An arginine stands on a loop of this target, a PBECR4 domain-containing protein from Lactobacillaceae, offering a positive tip for acids and a long stem for nonpolar side chains. The binder is a nanobody. Every structure and binding effect described here is predicted by computer, not measured.

Target: MAYRINNLNDVDYLKILQDYRQNFAGKVAVITTNYKKLCSFKVSFSEQNLPHLMGWQKVIGKNSSATNIIRLIDNNEFTLANTRKNSEFFRIKDRLLNYNFLHDIFYGKLTNVCIMTSDMKPNKLKLDIVFYHPKDKQRIIVLGLRKRKNTPYFVPTTLHVEKIKNNPYLSRRKTSIKSFKWI

Starting nanobody: QVQLQESGGGLVQPGGSLRLSCAASGDFFSVDAVGWYRQAPGHQRELVAVKLSGGIADYTESVKGRFTISRDNARKMVYLQMNSLKPEDTAVYYCNAVNFFGPDGDPDGYDYWGQGTQVTVSS

Predicted complex (target, then binder):
Amino acid sequence: MAYRINNLNDVDYLKILQDYRQNFAGKVAVITTNYKKLCSFKVSFSEQNLPHLMGWQKVIGKNSSATNIIRLIDNNEFTLANTRKNSEFFRIKDRLLNYNFLHDIFYGKLTNVCIMTSDMKPNKLKLDIVFYHPKDKQRIIVLGLRKRKNTPYFVPTTLHVEKIKNNPYLSRRKTSIKSFKWI
Amino acid sequence: QVQLQESGGGLVQPGGSLRLSCAASGDFFSVDAVGWYRQAPGHQRELVAVKLSGGIADYTESVKGRFTISRDNARKMVYLQMNSLKPEDTAVYYCNAVNFFGPDGDPDGYDYWGQGTQVTVSS
């Protein structure tokens, strides 16, 4: 039923793309919180942002547009097998292994941590909202969202792993999610 | 590249209707959302309506139930049907299209704008 990734052997780029199309692409999540400055916000999912979330542009070489990456995955021409030998693969491995964090946030329990980051200094990744969860005693999984200019939506922008030690996200006000709705 | 050209503005009495059209050229099919914005004199440009490529539409509160955004991919057209017009709807209306991401997954994306069409609601 649900596609699960527990280790690298489970990673299948076509299955990730198909799961994302089925569960995220073209949908909007409406989230309300107990923090006045985040009160209510909307998250829009585009098929075109999946390659960036997975970091696939870093390991494809030429023709790294999201549209081309998606086409090659659909044709079984861009795969884990033919990207593992790329010298940059280490930069995307954690993203692939943690794809299910999208499900944990948007299909899981209301226990995920959400913080406002738009006013952080520094804010090098230019993120407005961050969801994070401990991966282990030393690391967190992070999903970063940006407010898309000229729309009412936040857009998933980064999915990655960071160290816990000295991490500024952990000092931010933690926000409880009050409700979650797909529309 | 996407280029947008609005038409259909004009003068209308309160309670009247008007349909704005936006003709698109270029790579219109790849945009993630289309929308209409408006700007009255002395005000900032504000969202009126947006329609995602997946079909979901969203509206600013003051126009809900009165305005309808639609999109015709075959003709590369975006429309805004405006009913029950009020003097407060007087503004220049801009067609907009966005890509959420740019080339190579650039999270800054692209915004495309038309030149605007004037809508005046006056008794």

Numbering runs sequentially along each chain. The nanobody's CDR3 lies along that arginine, the target's Arg148, while CDR2 and the framework cover the target's Pro152 and Tyr153. Each step makes swaps in the parent, the best nanobody so far, and is compared with it.

What happens with alanine in place of Val50, lysine in place of Val98, serine in place of Asp104 and aspartate in place of Gly105?

Prediction: Binding is much weaker, and no reliable pose emerges. Val50 covered the target's Pro152 and Tyr153, and Val98 its Arg148. Alanine may cover too little and lysine may repel the arginine, but neither is tested alone.

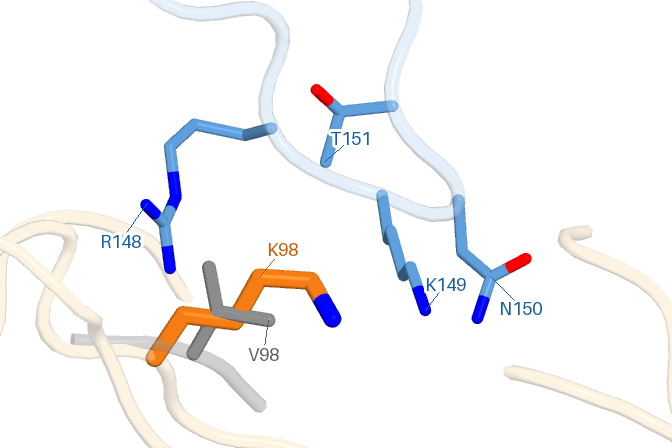
Lysine in place of Val98 near target Arg148 and Thr151, with the old side chain gray, the new orange and target residues blue. Each close-up shows one of several predicted models, with close polar atoms joined by dashes; a bond that most other predictions lack is treated as absent in the text.

How about methionine in place of Leu52, threonine in place of Gly54, glutamate in place of Asp58 and glutamine in place of Gly109?

Prediction: The variant scores far below the parent, its placement uncertain. Leu52 rested on target Tyr153, Asp58 paired with target Lys42, and both glycines grazed the surface. The new side chains may crowd those spots.

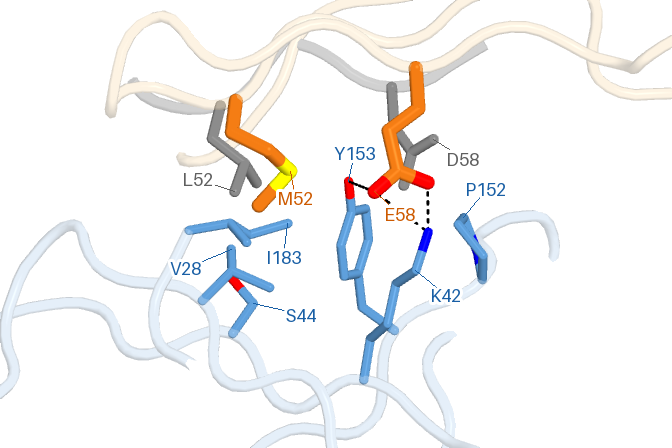
Glutamate at 58 and methionine at 52, with target Lys42 and Tyr153.

What comes of aspartate in place of Val98 and isoleucine in place of Phe101?

Prediction: The pair is computed to be very unfavorable, again without a trustworthy pose. Phe101 lay against the target's Asn49 and His52, where branched isoleucine may be a poor substitute for a flat ring. Aspartate could also be costly to bury.

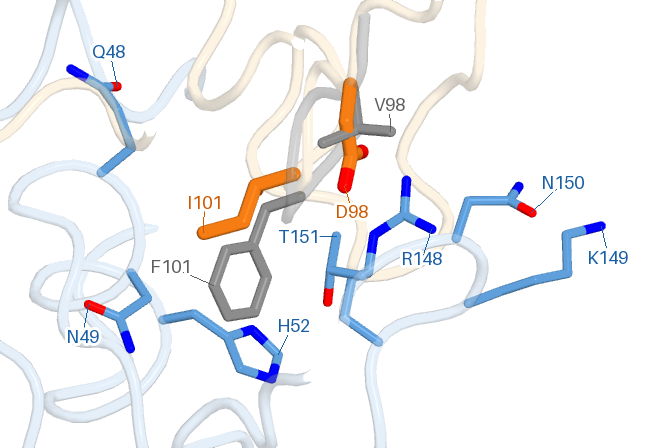
Isoleucine at 101 and aspartate at 98, overlaid on the parent's pose, with target Asn49, His52 and Arg148.

What about asparagine in place of Gly54, histidine in place of Phe101, threonine in place of Asp104 and histidine in place of Asp111?

Prediction: The modelled interface deteriorates. Asn54 gains a hydrogen bond to the backbone of target Gly26, but His101 leaves target Asn49 and His52 for Gln48, and Thr104 loses the bond to target Ser64. His111 gives up the salt bridges to target Arg148 and Lys149, plausibly a substantial cost.

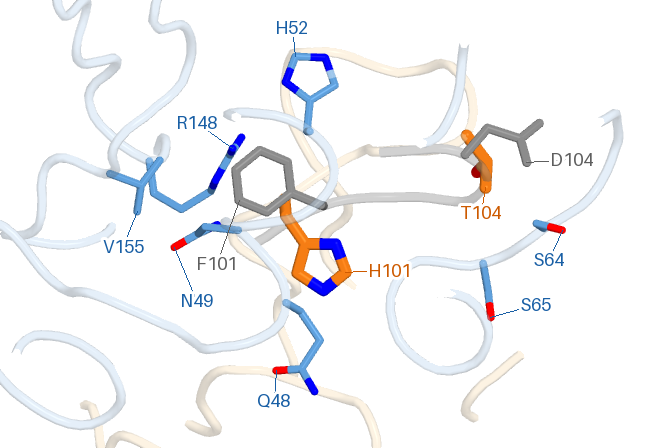
Histidine at 101 and threonine at 104, with target Gln48, His52 and Ser64.

How does the nanobody fare with phenylalanine in place of Leu52, serine in place of Gly54, asparagine in place of Pro107 and glutamate in place of Asp111?

Prediction: The modelled interaction gets much weaker. Phe52 reaches target Val28 and Ser54 bonds to target Gly26, yet Asn107 drops proline's contact with target Arg146. Glu111 keeps the charge but loses the salt bridges, suggesting that length matters there.

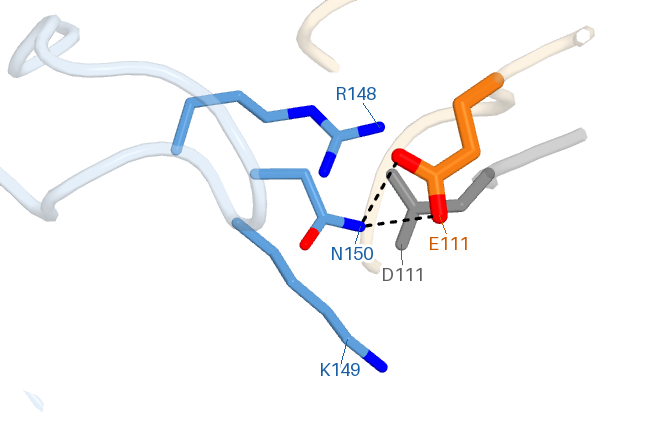
Glutamate in place of Asp111, with target Arg148, Lys149 and Asn150.

What follows from phenylalanine in place of Leu52 and tryptophan in place of Asp58?

Prediction: The design falls far below the parent, with no dependable pose. Tryptophan cannot form the salt bridge to target Lys42, and two large rings may overfill the space around target Tyr153.

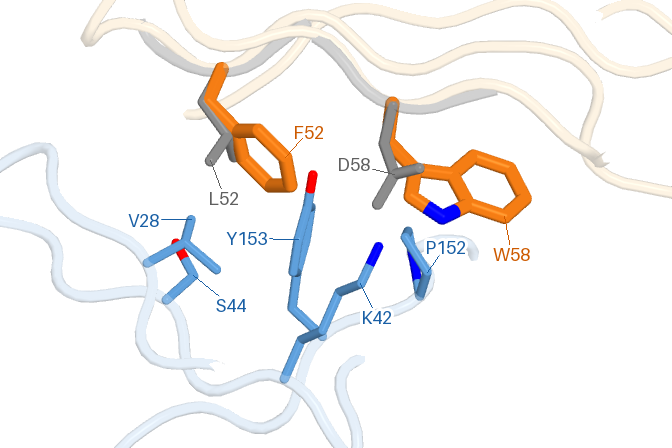
Phenylalanine at 52 and tryptophan at 58, overlaid on the parent's pose, with target Lys42 and Tyr153.

And isoleucine in place of Val50, with leucine in place of Pro107?

Prediction: Binding is stronger, and this becomes the parent. Ile50 keeps target Pro152 and Tyr153 and adds Thr151; Leu107 keeps target Arg146 and adds Thr157. Modest nonpolar growth seems to fill spare room, though the swaps share the credit.

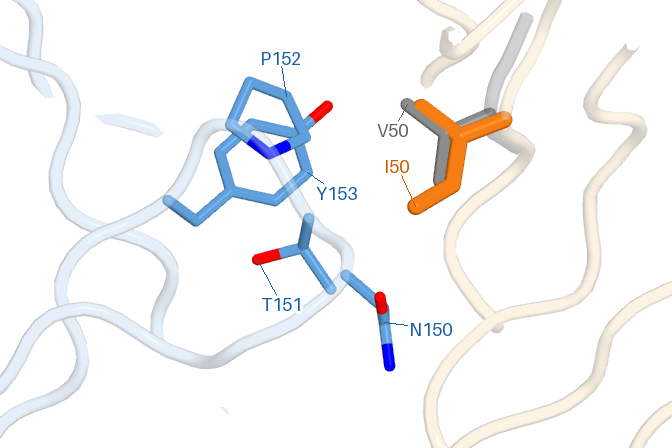
Isoleucine in place of Val50, with target Thr151, Pro152 and Tyr153.

What results from valine in place of Asp32, aspartate in place of Val98, leucine in place of Phe100 and glutamine in place of Leu107?

Prediction: The modelled interface deteriorates sharply, and the nanobody shifts. Asp98 forms a salt bridge with target Arg148, but Val32 cannot hydrogen-bond to target Ser46, and Gln107 loses target Thr157. Phe100 spanned the target's Ser44, Ser46, Arg148 and Val155, whereas leucine holds only Val155.

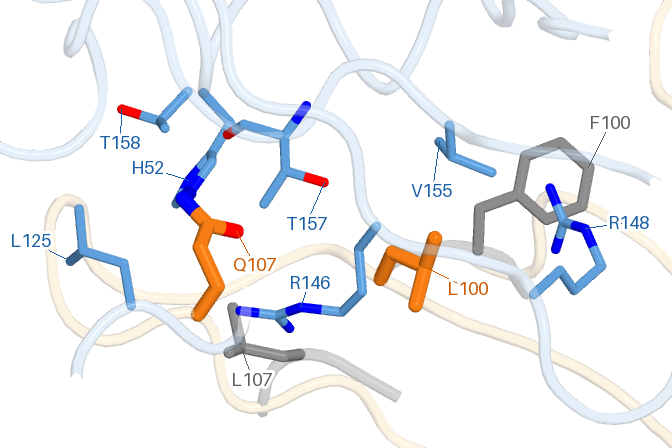
Leucine at 100 and glutamine at 107, with target Arg146, Arg148 and Val155.

What is the effect of phenylalanine in place of Leu52 and tryptophan in place of Asp108?

Prediction: The combination is computed to be unfavorable. Trp108 lies against target Arg146 and Arg148 but forfeits the salt bridge to Arg146. Phe52 again reaches target Val28 while the nanobody's Ile50 loses target Pro152, hinting that the ring displaces its neighbors.

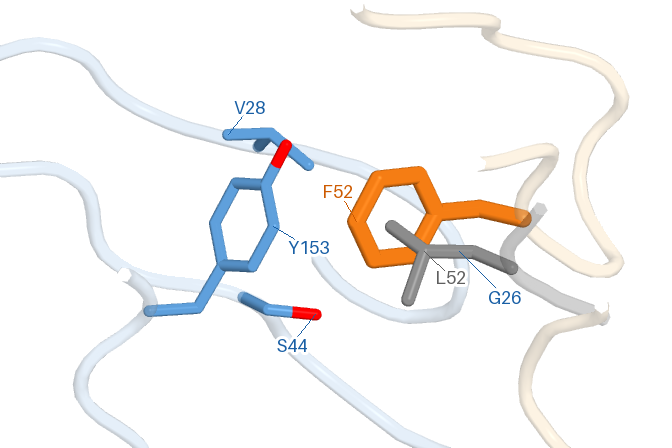
Phenylalanine in place of Leu52, with target Val28 and Tyr153.

What about threonine in place of Asn99, tyrosine in place of Leu107, serine in place of Gly109 and glutamate in place of Asp111?

Prediction: This scores well below the parent, by a large margin. Thr99 preserves a backbone bond to target Arg148, and Ser109 adds a hydrogen bond there. However, Tyr107 trades target Thr157 for His52, and Glu111 again misses the salt bridges, a likely contributor.

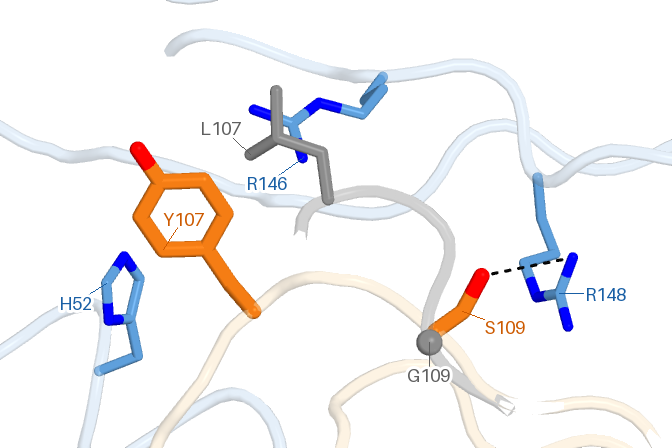
Tyrosine at 107 and serine at 109, with target His52, Arg146 and Arg148 and the parent overlaid on the new pose.

What do serine in place of Phe29 and valine in place of Ile56 do?

Prediction: Binding is essentially unchanged, so the parent stays. Position 29 has no lasting target contact either way, and Val56 keeps target Val28 while exchanging Lys27 for Ile183.

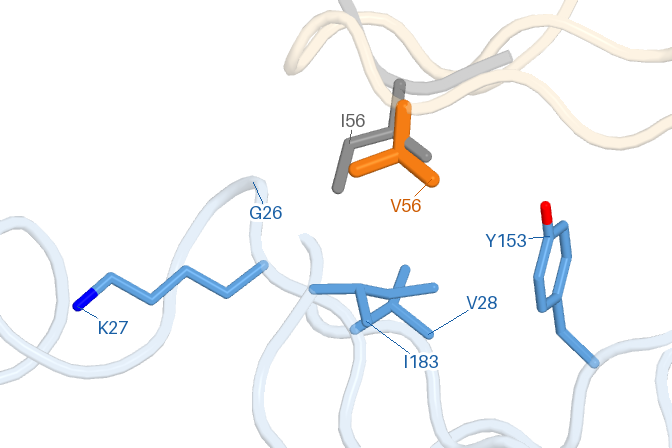
Valine in place of Ile56, with target Lys27, Val28 and Ile183.

What if serine in place of Phe29 and valine in place of Ile56 come with asparagine in place of Asp104 and leucine in place of Tyr110?

Prediction: The modelled interaction gets stronger, and all four swaps carry forward. The previous step points to the added pair, but the contacts explain little: Asn104 merely brushes target Ser64, and Leu110 keeps tyrosine's backbone bond to target Arg148.

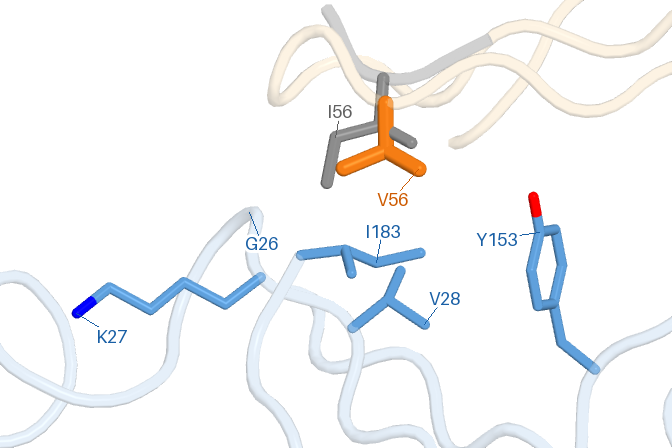
Valine in place of Ile56 in this variant, with target Gly26, Val28 and Ile183.

What happens with arginine in place of Gly54, valine in place of Asp58, lysine in place of Asn104 and aspartate in place of Gly105?

Prediction: The modelled interface improves, giving a new parent. Where glycine only skimmed target His52, Asp105 hydrogen-bonds to His52 and Gln57 and pairs with target Lys58. Val58 trades the salt bridge to target Lys42 for packing on Tyr153, while Arg54 and Lys104 hardly engage. Asp105 is a plausible contributor, though it also appeared in the unfavorable first step, so context matters.

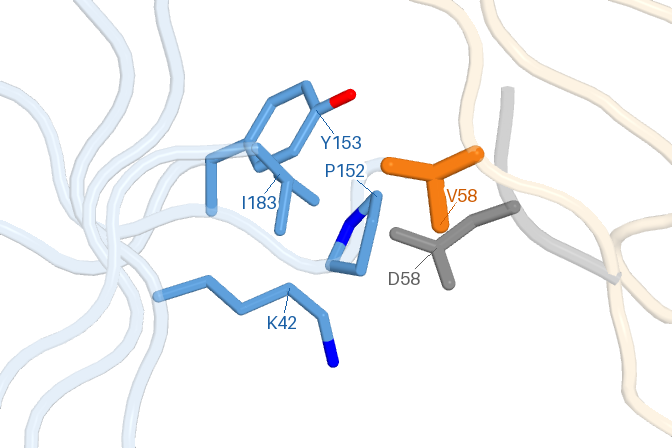
Valine in place of Asp58, with target Lys42 and Tyr153.

How about glutamine in place of Asp32, phenylalanine in place of Leu52, lysine in place of Arg54 and glycine in place of Val98?

Prediction: Binding is far weaker, with no credible pose. Asp32 bonded to the target's Ser46 and Asn49, and Leu52 nestled among its Gly26, Lys27, Ser44 and Tyr153. Larger residues may fit neither spot.

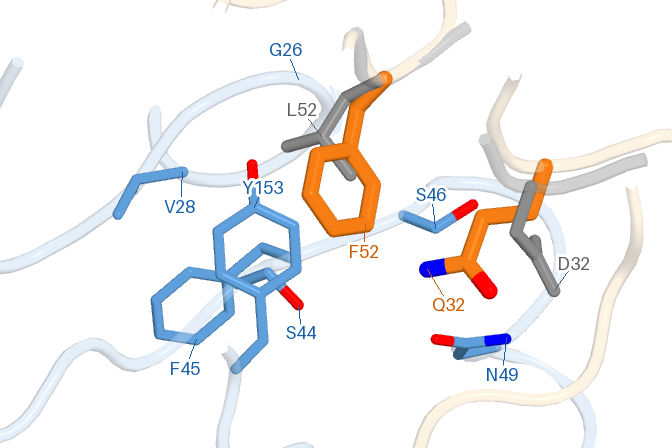
Phenylalanine at 52 and glutamine at 32, overlaid on the parent's pose, with target Ser46, Asn49 and Tyr153.

What comes of glutamine in place of Leu52 and histidine in place of Phe101?

Prediction: These swaps are computed to be strongly unfavorable. Gln52 hydrogen-bonds to target Ser44 and the Phe45 backbone but leaves Tyr153. His101 bonds to target Asn49 but loses packing on His52, Val155 and Thr157. New polar bonds apparently fail to repay the lost nonpolar cover.

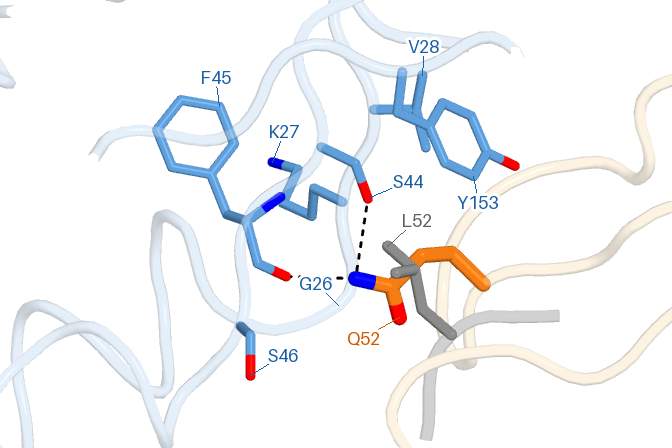
Glutamine in place of Leu52, with target Ser44, Phe45 and Tyr153.

The best design is the one that introduced Arg54, Val58, Lys104 and Asp105, inheriting Ser29, Ile50, Val56, Leu107 and Leu110. It scores far above the start, with a confidently modelled interface.

Final nanobody: QVQLQESGGGLVQPGGSLRLSCAASGDFSSVDAVGWYRQAPGHQRELVAIKLSRGVAVYTESVKGRFTISRDNARKMVYLQMNSLKPEDTAVYYCNAVNFFGPKDDLDGLDYWGQGTQVTVSS

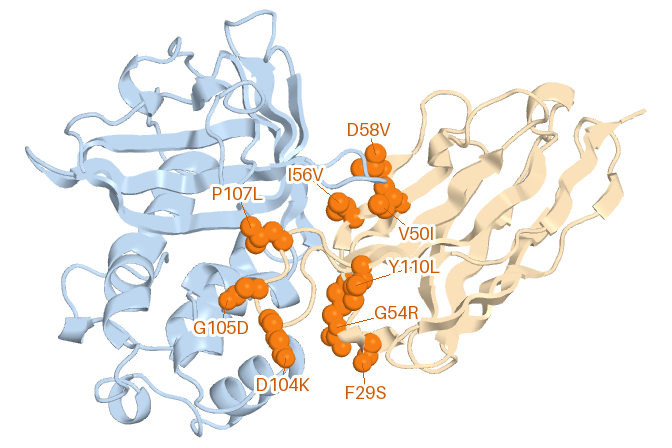
The final complex, target pale blue and nanobody pale orange, with side chains that differ from the start as orange spheres.

The predictions favor aliphatic side chains at nanobody positions 50, 52, 56 and 58, covering the target's Val28, Pro152 and Tyr153, and leucine at 107 against its Arg146 and Thr157. They favor phenylalanines at 100 and 101, spread across target Asn49, His52 and Val155. Aspartates suit the polar rim: nanobody 32 faces target Ser46, 105 faces Lys58, 108 faces Arg146, and 111 faces Arg148 and Lys149. Backbone bonds from 99 and 110 to target Arg148 persist through side-chain changes.

The swaps to avoid, judging only from combinations, are a ring or polar group at 52, a charge at 98, replacement of either phenylalanine, and loss or lengthening of the aspartate at 111.